# Designing a nanobody against an Enterococcus LytTR-type domain

The target is an HTH LytTR-type domain-containing protein from Enterococcus.

Target sequence: MDKGVKIQLEIGREWVQPEVQIRAAEEQIGARIARCFDTYQEEQLVIKVKDASVFVTKADIVYIEIFNKIVTLYTENEVYSFRRSLAALKEELPSGQFLQVSKSALVNTKAIQKLEVAFSGNLYAYLKNGQKITVSRRFVEQLKQHLGMNERRRFL

Starting nanobody, numbered sequentially rather than by an antibody scheme: EVQLVESGGGVVQPGGSLRLSCAASGFTVSNYINYWYRQAAGIERELIASITDGGDTNYVDSVKGRFTISRDNSENTMYLQMNSLRAEDTGLYYCASIVAIDPSLPNRGRLYWGQGTLVTVSS

Predicted complex (target, then binder):
């Protein structure tokens, strides 16, 4: 028997707004499942360019560097440059998915394919777009906790 | 077609100066954001200087007051003037630029890198 929630798909053009039906034995379980969908409508990061808006799907973002408000945002195949503060980006992006890996960088944790020990307590992260980045020592424990890498050693 | 070619690296005494050049082809350097990175042995590549399309410059603290990024639009070339060089400035120096794929989307493109030029500061 499969684990987790049973999922049924009904696809048709009549579903102008997508729907999710949740059936659960207890209200708190149903509410917890429903909260997984809170950010569905906030899938896009909006970048203003002159008189236009450029839209980037948040799930496609791999890695972000910020150097004095100059942002370099990497997707699998493309790079976007714009002005934005690190604080503003952290507010706009899902905190459970994007983690800070240095004082000037964020990574999509779902884009990490491999972690490797580097010098001086740092890690290298290998990303799905072929990038190899450094996770600075200060941020290593936060990343490991997010990925569940330390949880199997539970004593003390 | 898009190419960046660094030159000007070499061996220099502590306290000396070098000027690195990055000749661009296939795009106009002043239309985009330009960068200098360096990579010392055993360390990740680090951004050290940038210049925006509007001409605003930015530097990491370790090079402020000693390094200057600039451009010569008539030669389509960017520069890094490095003064008061120290042993810790030794490394491979790269220029980079983001160049638009679609001209109607000027902030979306690809990151292009030069091959790097070696700077050695030794007594």
């Amino acid at each position: 028997m499969d684990k987790g929630v049973k999922i049924q798909l009904e696809i048709g053009r009549e579903w102008v707004q997508p729907e999710v039906q949740i059936r659960a034995a207890e209200e708190q379980i149903g509410a917890r499942i429903a909260r997984c969908f809170d950010t569905y409508q906030e899938e896009q990061l909006v970048i203003k360019v002159k008189d236009a808006s450029v839209f980037v799907t948040k799930a496609d973002i791999v890695y972000i560097e910020i150097f004095n408000k100059i942002v370099t945002l990497y997707t699998e195949n493309e790079v976007y440059s714009f002005r934005r503060s690190l604080a503003a980006l952290k507010e706009e992006l899902p905190s459970g998915q994007f983690l800070q890996v240095s004082k000037s960088a964020l990574v999509n944790t779902k884009a990490i394919q491999k972690l490797e020990v580097a010098f001086s307590g740092n890690l290298y992260a290998y990303l799905k777009n072929g990038q190899k980045i450094t996770v600075s020592r200060r941020f290593v424990e936060q990343l490991k906790q997010h990925l569940g890498m330390n949880e199997r050693r539970r004593f003390l | 077609e898009v190419q960046l070619v660094e030159s000007g690296g070499g061996v220099v005494q502590p306290g000396g100066s070098l000027r690195l050049s990055c000749a661009a082809s296939g795009f106009t350097v002043s239309n985009y954001i330009n960068y200098w990175y360096r990579q010392a042995a055993g360390i990740e590549r680090e951004l050290i200087a940038s210049i925006t399309d509007g001409g605003d410059t930015n530097y990491v603290d370790s090079v402020k007051g000693r390094f200057t990024i600039s451009r010569d639009n008539s030669e389509n070339t960017m520069y890094l003037q490095m003064n008061s060089l120290r042993a810790e400035d030794t490394g491979l120096y790269y220029c980079a630029s983001i160049v638009a794929i679609d001209p109607s989307l000027p902030n979306r493109g690809r990151l292009y890198w030069g091959q790097g030029t070696l700077v050695t500061v030794s007594s």

All structures and binding outcomes described here come from computational prediction, and none has been measured.

## CDR3 near target Ser81

What happens if Asn107Trp places a large aromatic side chain in the binder's CDR3?

Result: Predicted affinity is lower. In the parent, meaning the best design so far, Asn107 rests against target Val49 and Ser81 and hydrogen bonds to the backbone of Ser81, partly through its own backbone. With tryptophan, the binder has no reliable placement on the target. The indole may be too bulky for a spot where the two main chains run so close together.

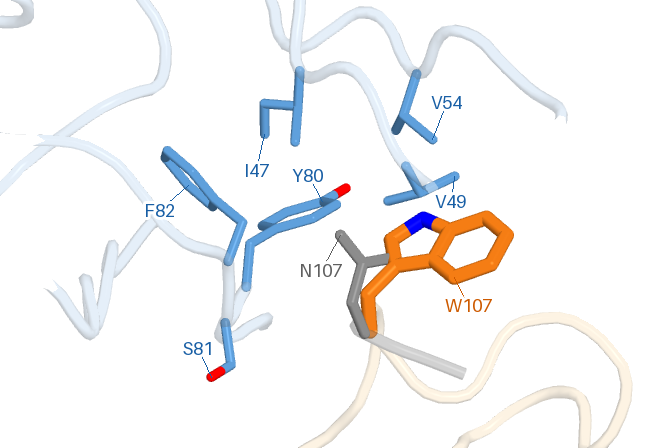
Asn107Trp, with the old side chain in gray, the new one in orange, and target residues including Val49, Val54 and Ser81 in blue. The close-ups each come from a single predicted structure, whose polar contacts are dashed; the text counts only contacts that most of the models share.

What about a single ring there, Asn107Phe, together with Asn58Tyr in CDR2?

Result: The pair is predicted to be harmless but brings no gain, so the parent stays. Phe107 keeps the backbone bond to target Ser81 and lies against Val49 and Val54. Tyr58 still touches target Phe67 and Asn68 but lacks the hydrogen bond to Asn68. Elsewhere, binder Glu44 gains a salt bridge to target Lys132, and binder Val60 leaves Phe67. Gains and losses may cancel, though the two changes cannot be judged separately.

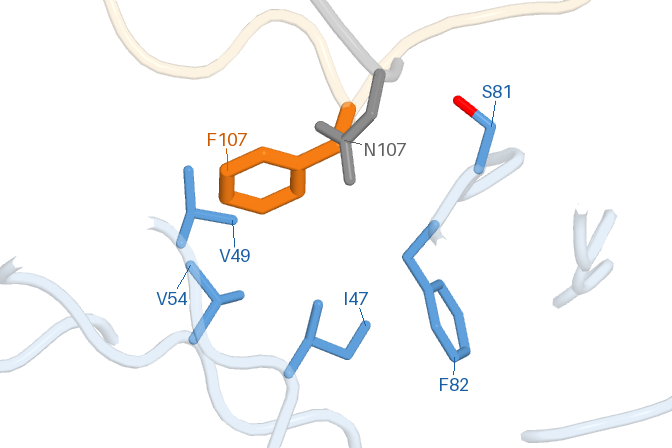
Asn107Phe beside target Val49, Val54 and Ser81.

## CDR2 and CDR3 around target Ile70 and Val79

How does the binder respond to Thr52Ile, which trades a small polar residue in CDR2 for a hydrophobic one?

Result: The change is expected to help, and it is carried forward. Thr52 only grazes target Ile70, whereas Ile52 settles against it. A plausible reading is that this hydrocarbon neighbor suits a nonpolar side chain better than one bearing a hydroxyl.

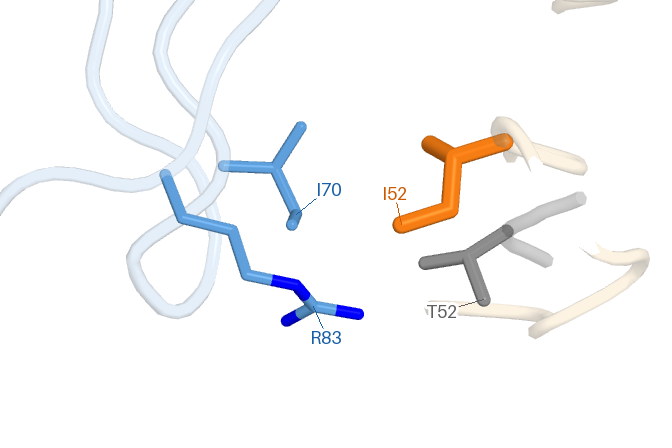
Thr52Ile with target Ile70 and Arg83.

What does Gly109Arg do, giving a CDR3 glycine a long, charged side chain?

Result: The calculation strongly disfavors it. Gly109 makes a main-chain hydrogen bond with target Val79, part of a strand, and the variant yields no trustworthy complex. Arginine has the backbone atoms for that bond, so the likely problem is a lack of room, or a backbone shape that glycine adopts more easily.

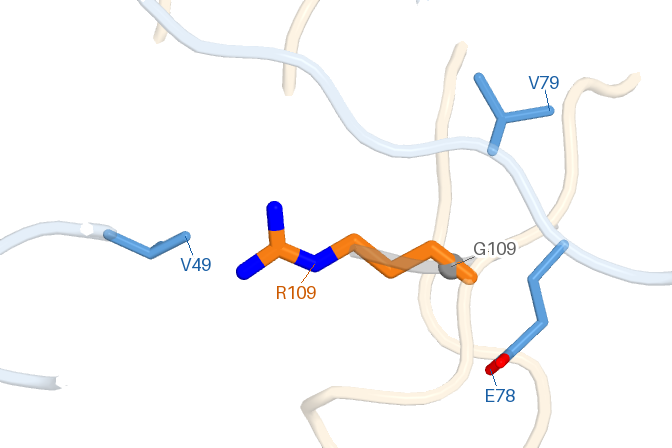
Gly109Arg laid onto the parent's pose, with target Val49, Glu78 and Val79.

Back in CDR2, what if Ile52Val shortens the new side chain by one carbon?

Result: Predicted affinity is about the same, and the parent keeps Ile52. Val52 has no consistent contact with the target, and binder Asp56 loses its salt bridge to target Arg83. Meanwhile, binder Asn58 comes against target Ile70, and binder Arg108 against target Glu78. Since valine is close to threonine in shape, the earlier gain may owe more to removing the hydroxyl than to reaching Ile70.

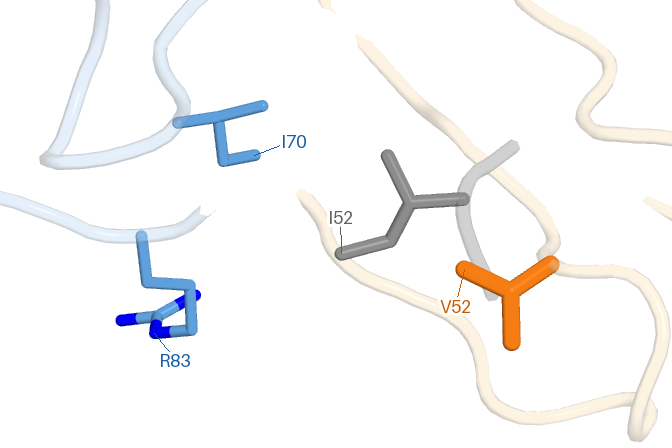
Ile52Val with target Ile70 and Arg83.

Leucine and isoleucine differ only in where they branch, so what comes of Leu111Ile in CDR3?

Result: This variant outperforms the parent in silico and takes its place. Both side chains lie against target Val79, and binder Ile52 actually loses its contact with target Ile70, so the contacts do not explain the gain. Branching next to the backbone tends to favor extended conformations, which might steady this stretch of the loop.

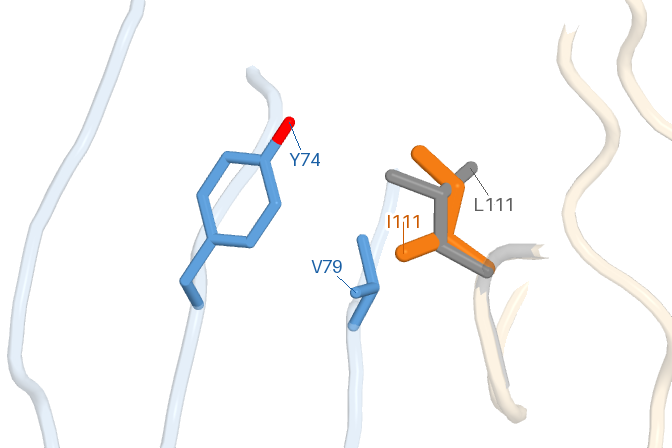
Leu111Ile beside target Tyr74 and Val79.

What if Asn58Asp keeps the shape of a CDR2 side chain and adds a negative charge?

Result: The change is expected to hurt. In the current parent, Asn58 touches target Phe67 and Asn68. Asp58 stays against Asn68 and hydrogen bonds to it, but loses Phe67. A carboxylate is costly to strip of water beside a nonpolar ring, which may outweigh the bond. The uncharged tyrosine tried earlier retains the Phe67 contact.

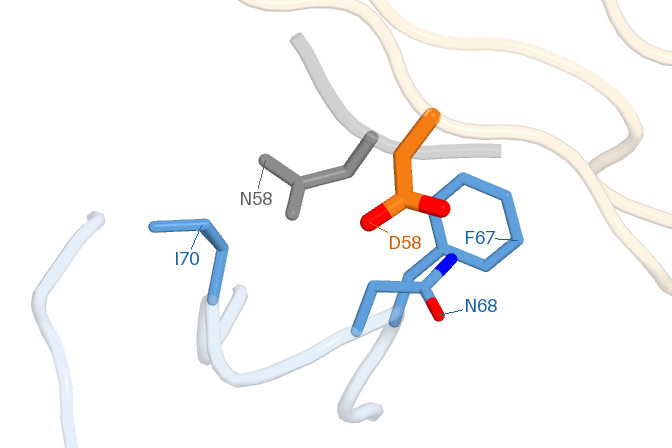
Asn58Asp among target Phe67, Asn68 and Ile70.

## CDR3 along target Glu78 to Tyr80

What follows when Arg108Asp reverses a charge in CDR3?

Result: Predicted affinity is far lower. Arg108 forms a salt bridge with target Glu78, and it both hydrogen bonds to and lies along target Tyr80. With aspartate, no convincing binding arrangement emerges. The short side chain would probably lose the tyrosine contact while bringing a negative charge toward Glu78.

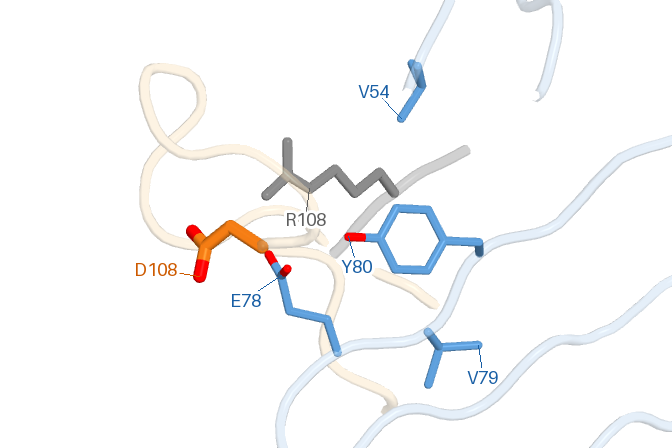
Arg108Asp laid onto the parent's pose, with target Glu78, Val79 and Tyr80.

Next door, how does Gly109His fare, with a side chain shorter than arginine's and mostly uncharged?

Result: It is predicted to be very harmful. The parent's backbone bond from Gly109 to target Val79 gives way to a complex too uncertain to interpret. Since histidine and arginine fare alike, the loss of glycine's small size or flexibility is a likelier cause than charge.

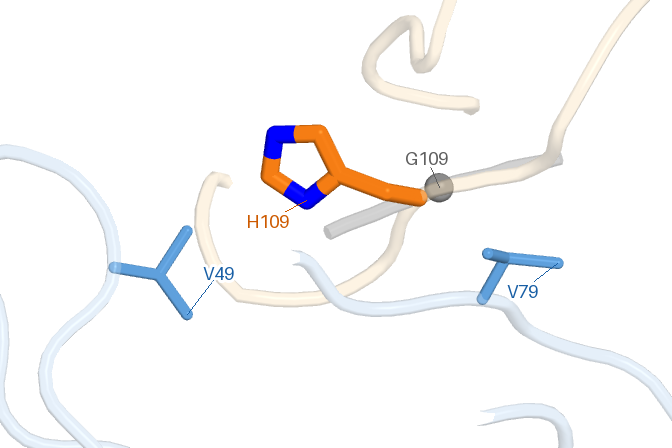
Gly109His near target Val49 and Val79.

And what of Arg108Asn, which offers a neutral amide capable of hydrogen bonding?

Result: The variant underperforms by a wide margin in silico. It cannot be placed dependably on the target, where Arg108 engages Glu78 and Tyr80 in the parent. Asparagine brings no negative charge, so repulsion alone cannot account for both results at this position. Arginine's reach, its positive charge or both appear to matter.

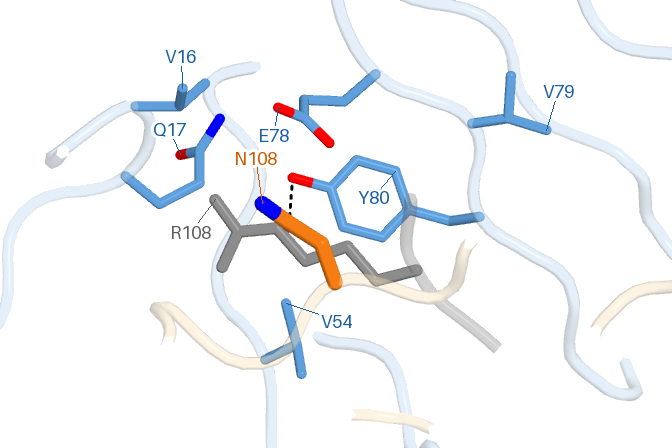
Arg108Asn with target residues including Glu78, Val79 and Tyr80.

Suppose the arginine moves one place along, through Arg108Gly and Gly109Arg together: what then?

Result: The swap is heavily disfavored by the calculation. The loop has the same composition, yet no clear docking survives in which to trace its bonds to target Glu78, Val79 and Tyr80. Neighboring side chains in an extended segment point opposite ways, so Arg109 is unlikely to stand in for Arg108. Gly109Arg is already very damaging alone, which leaves the share of Arg108Gly unknown.

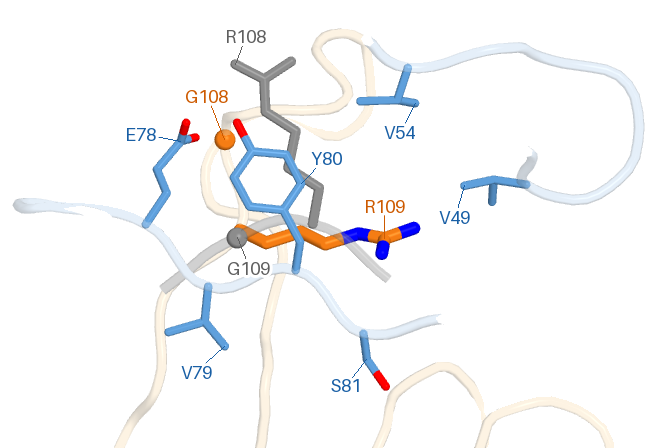
Arg108Gly and Gly109Arg laid onto the parent's pose, with target Glu78, Val79, Tyr80 and Ser81.

## CDR2 beside target Asn68

What is the effect of Tyr59Val, which replaces an aromatic ring with a small branched side chain?

Result: Predicted affinity falls. Binder Tyr59 hydrogen bonds to target Asn68 through its backbone, and Val59 does the same, so the contacts leave the loss unexplained. The tyrosine ring may help support the nanobody's own structure around CDR2.

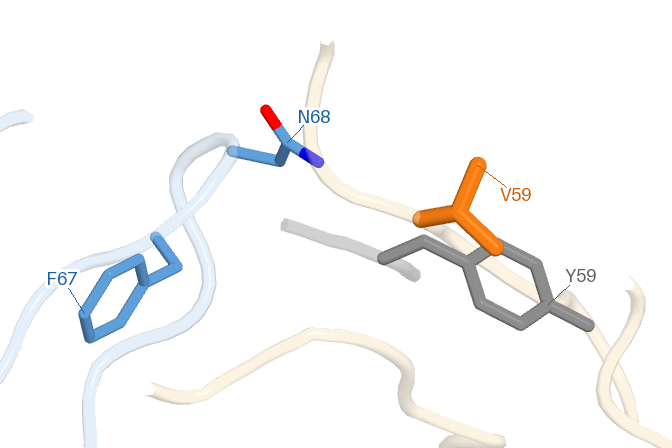
Tyr59Val near target Phe67 and Asn68.

How does a flexible, charged residue do at that position, in Tyr59Glu?

Result: This change is also predicted to be harmful. The backbone bond to target Asn68 disappears, and Glu59 finds no lasting partner on the target. Because valine keeps the bond and still underperforms, the missing tyrosine side chain is the simpler explanation for both variants.

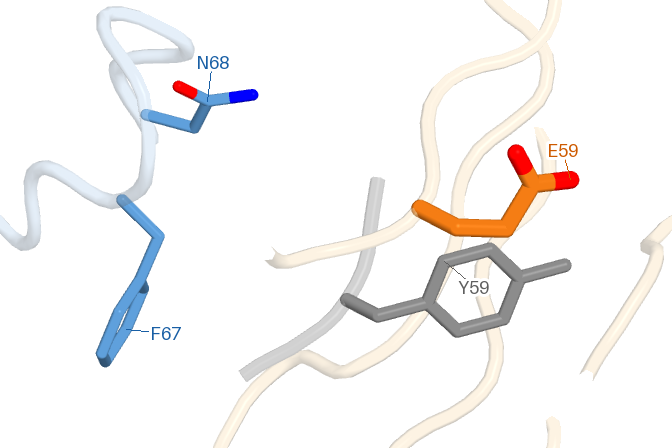
Tyr59Glu near target Phe67 and Asn68.

## The binder surface around target Val79 and Ser81

What happens when Ile111Trp enlarges a hydrophobic side chain in CDR3?

Result: The change is expected to hurt badly. Ile111 sits against target Val79, while the tryptophan variant has no well-defined position on the target. Leucine and isoleucine both make this contact, which suggests that the site accommodates a medium aliphatic group and lacks room for a broad, rigid ring system.

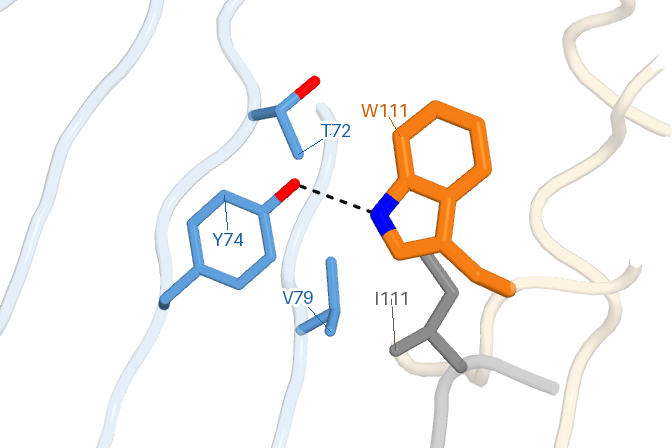
Ile111Trp with target Thr72, Tyr74 and Val79.

At the other end of CDR3, what does Ile98His do by introducing a polar ring?

Result: Predicted affinity drops sharply. Ile98 also leans on target Val79, and with histidine the way the proteins meet becomes uncertain. A flat imidazole, whose nitrogens need hydrogen bond partners, is probably a poor match for valine's methyl groups.

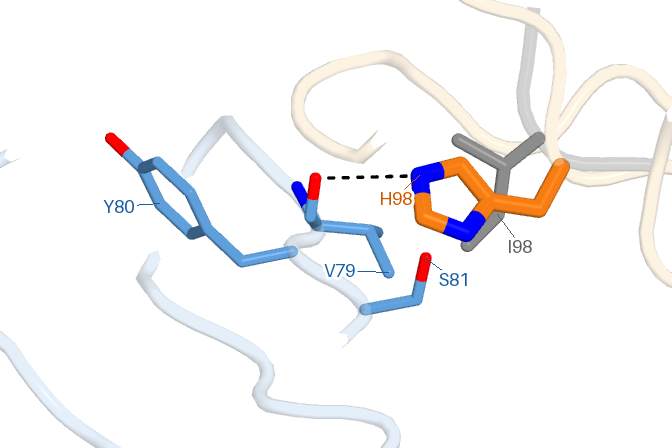
Ile98His beside target Val79, Tyr80 and Ser81.

What if Tyr32Gln in CDR1 is combined with Asn107Gly, which removes a CDR3 side chain altogether?

Result: The calculation strongly favors this variant, and both changes pass into the parent. Gly107 gives up asparagine's other contacts with target Val49 and Ser81 but preserves the main-chain pairing with Ser81, which binder Ile98 now touches too. Neither Tyr32 nor Gln32 makes a persistent target contact. Glycine may let the loop fit the strand with less strain, but no variant separates the changes, and an indirect effect from position 32 remains possible.

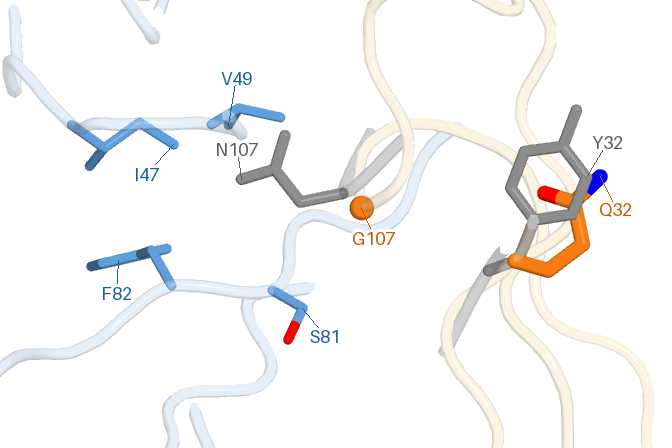
Asn107Gly and Tyr32Gln, with target Ile47, Val49, Ser81 and Phe82.

In this new parent, how does the larger aromatic side chain of Ile98Trp fare?

Result: It greatly underperforms in silico. Trp98 retains the contacts with target Val79 and Ser81 and adds a hydrogen bond to the Val79 backbone, but the binder shifts. Binder Tyr35 loses its bond to Ser81, while binder Glu46 and Leu47 part from target Phe67 and Ile70, respectively. In exchange, binder Asn58 meets target Phe67 and Asn68, and binder Val60 meets Phe67. The bulky ring seems to win its local bond at the expense of the overall fit.

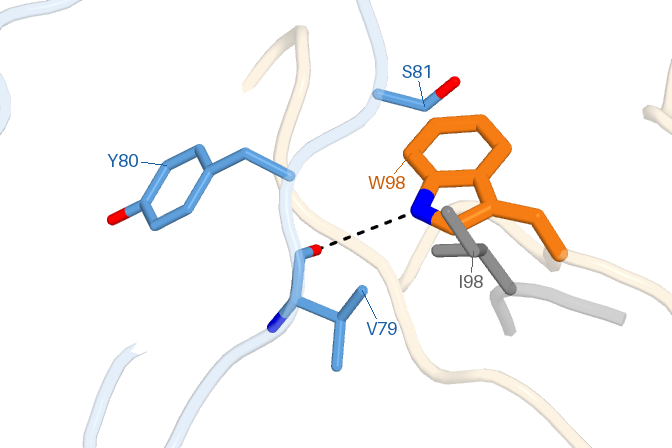
Ile98Trp beside target Val79, Tyr80 and Ser81.

What does lengthening a polar CDR2 side chain with Ser50Gln do?

Result: It is predicted to be helpful, and the change is kept. Ser50 merely brushes target Ile70, whereas Gln50 hydrogen bonds to target Ser81. Glutamine's extra length probably carries its amide to a partner that serine cannot reach.

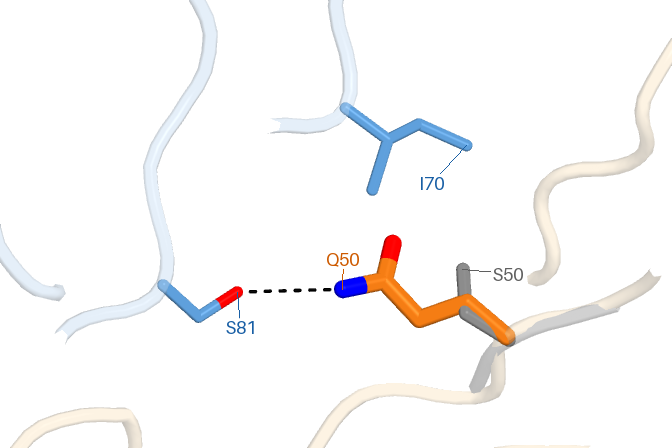
Ser50Gln with target Ile70 and Ser81.

## The whole interface

The best design overall carries Tyr32Gln, Ser50Gln, Thr52Ile, Asn107Gly and Leu111Ile. Its predicted affinity is far higher than that of the starting nanobody, and its interface is modelled with confidence.

Final sequence: EVQLVESGGGVVQPGGSLRLSCAASGFTVSNQINYWYRQAAGIERELIAQIIDGGDTNYVDSVKGRFTISRDNSENTMYLQMNSLRAEDTGLYYCASIVAIDPSLPGRGRIYWGQGTLVTVSS

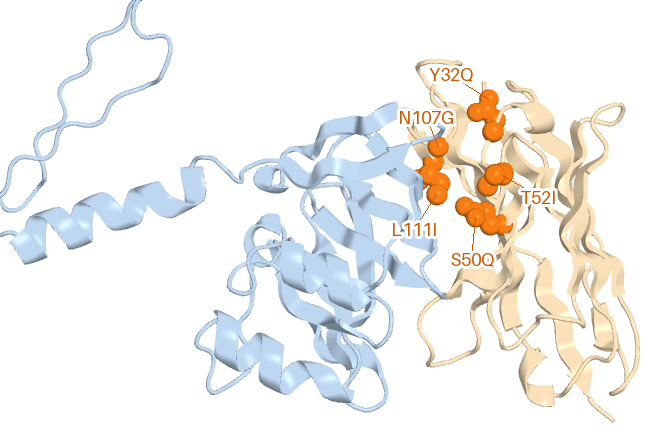
The final complex, with the target in pale blue, the binder in pale orange and the side chains that differ from the start as orange spheres.

What does this target want from a binder? Above all, the predictions favor a CDR3 that pairs backbone to backbone with its strand, binder Gly107 with target Ser81 and binder Gly109 with target Val79. Glycine is strongly preferred to the alternatives tried at 109, while its advantage at 107 is seen only together with Gln32. Between them, the long, positive Arg108 reaches target Glu78 and Tyr80. On either side, compact aliphatic residues, Ile98 and Ile111, cover Val79.

Around that core, the predictions favor a nonpolar residue at binder position 52, an uncharged one at 58, tyrosine at 59, and a glutamine at 50 that joins binder Tyr35 in bonding to target Ser81. Other modelled contacts, untested by any change, widen the interface: binder Tyr37 bonds to target Glu65, binder Glu44 bonds to target Ser102 and Ser104, binder Glu46 and Leu47 rest on target Phe67, and binder Asp53 forms a salt bridge with target Lys50.

The predictions argue against tryptophan at binder positions 98, 107 or 111, histidine at 98, bulky side chains at 109, a negative charge at 58, and replacing Arg108 or Tyr59. They favor a close, uncrowded fit along the target strand, with new hydrogen bonds added only where they leave that fit intact.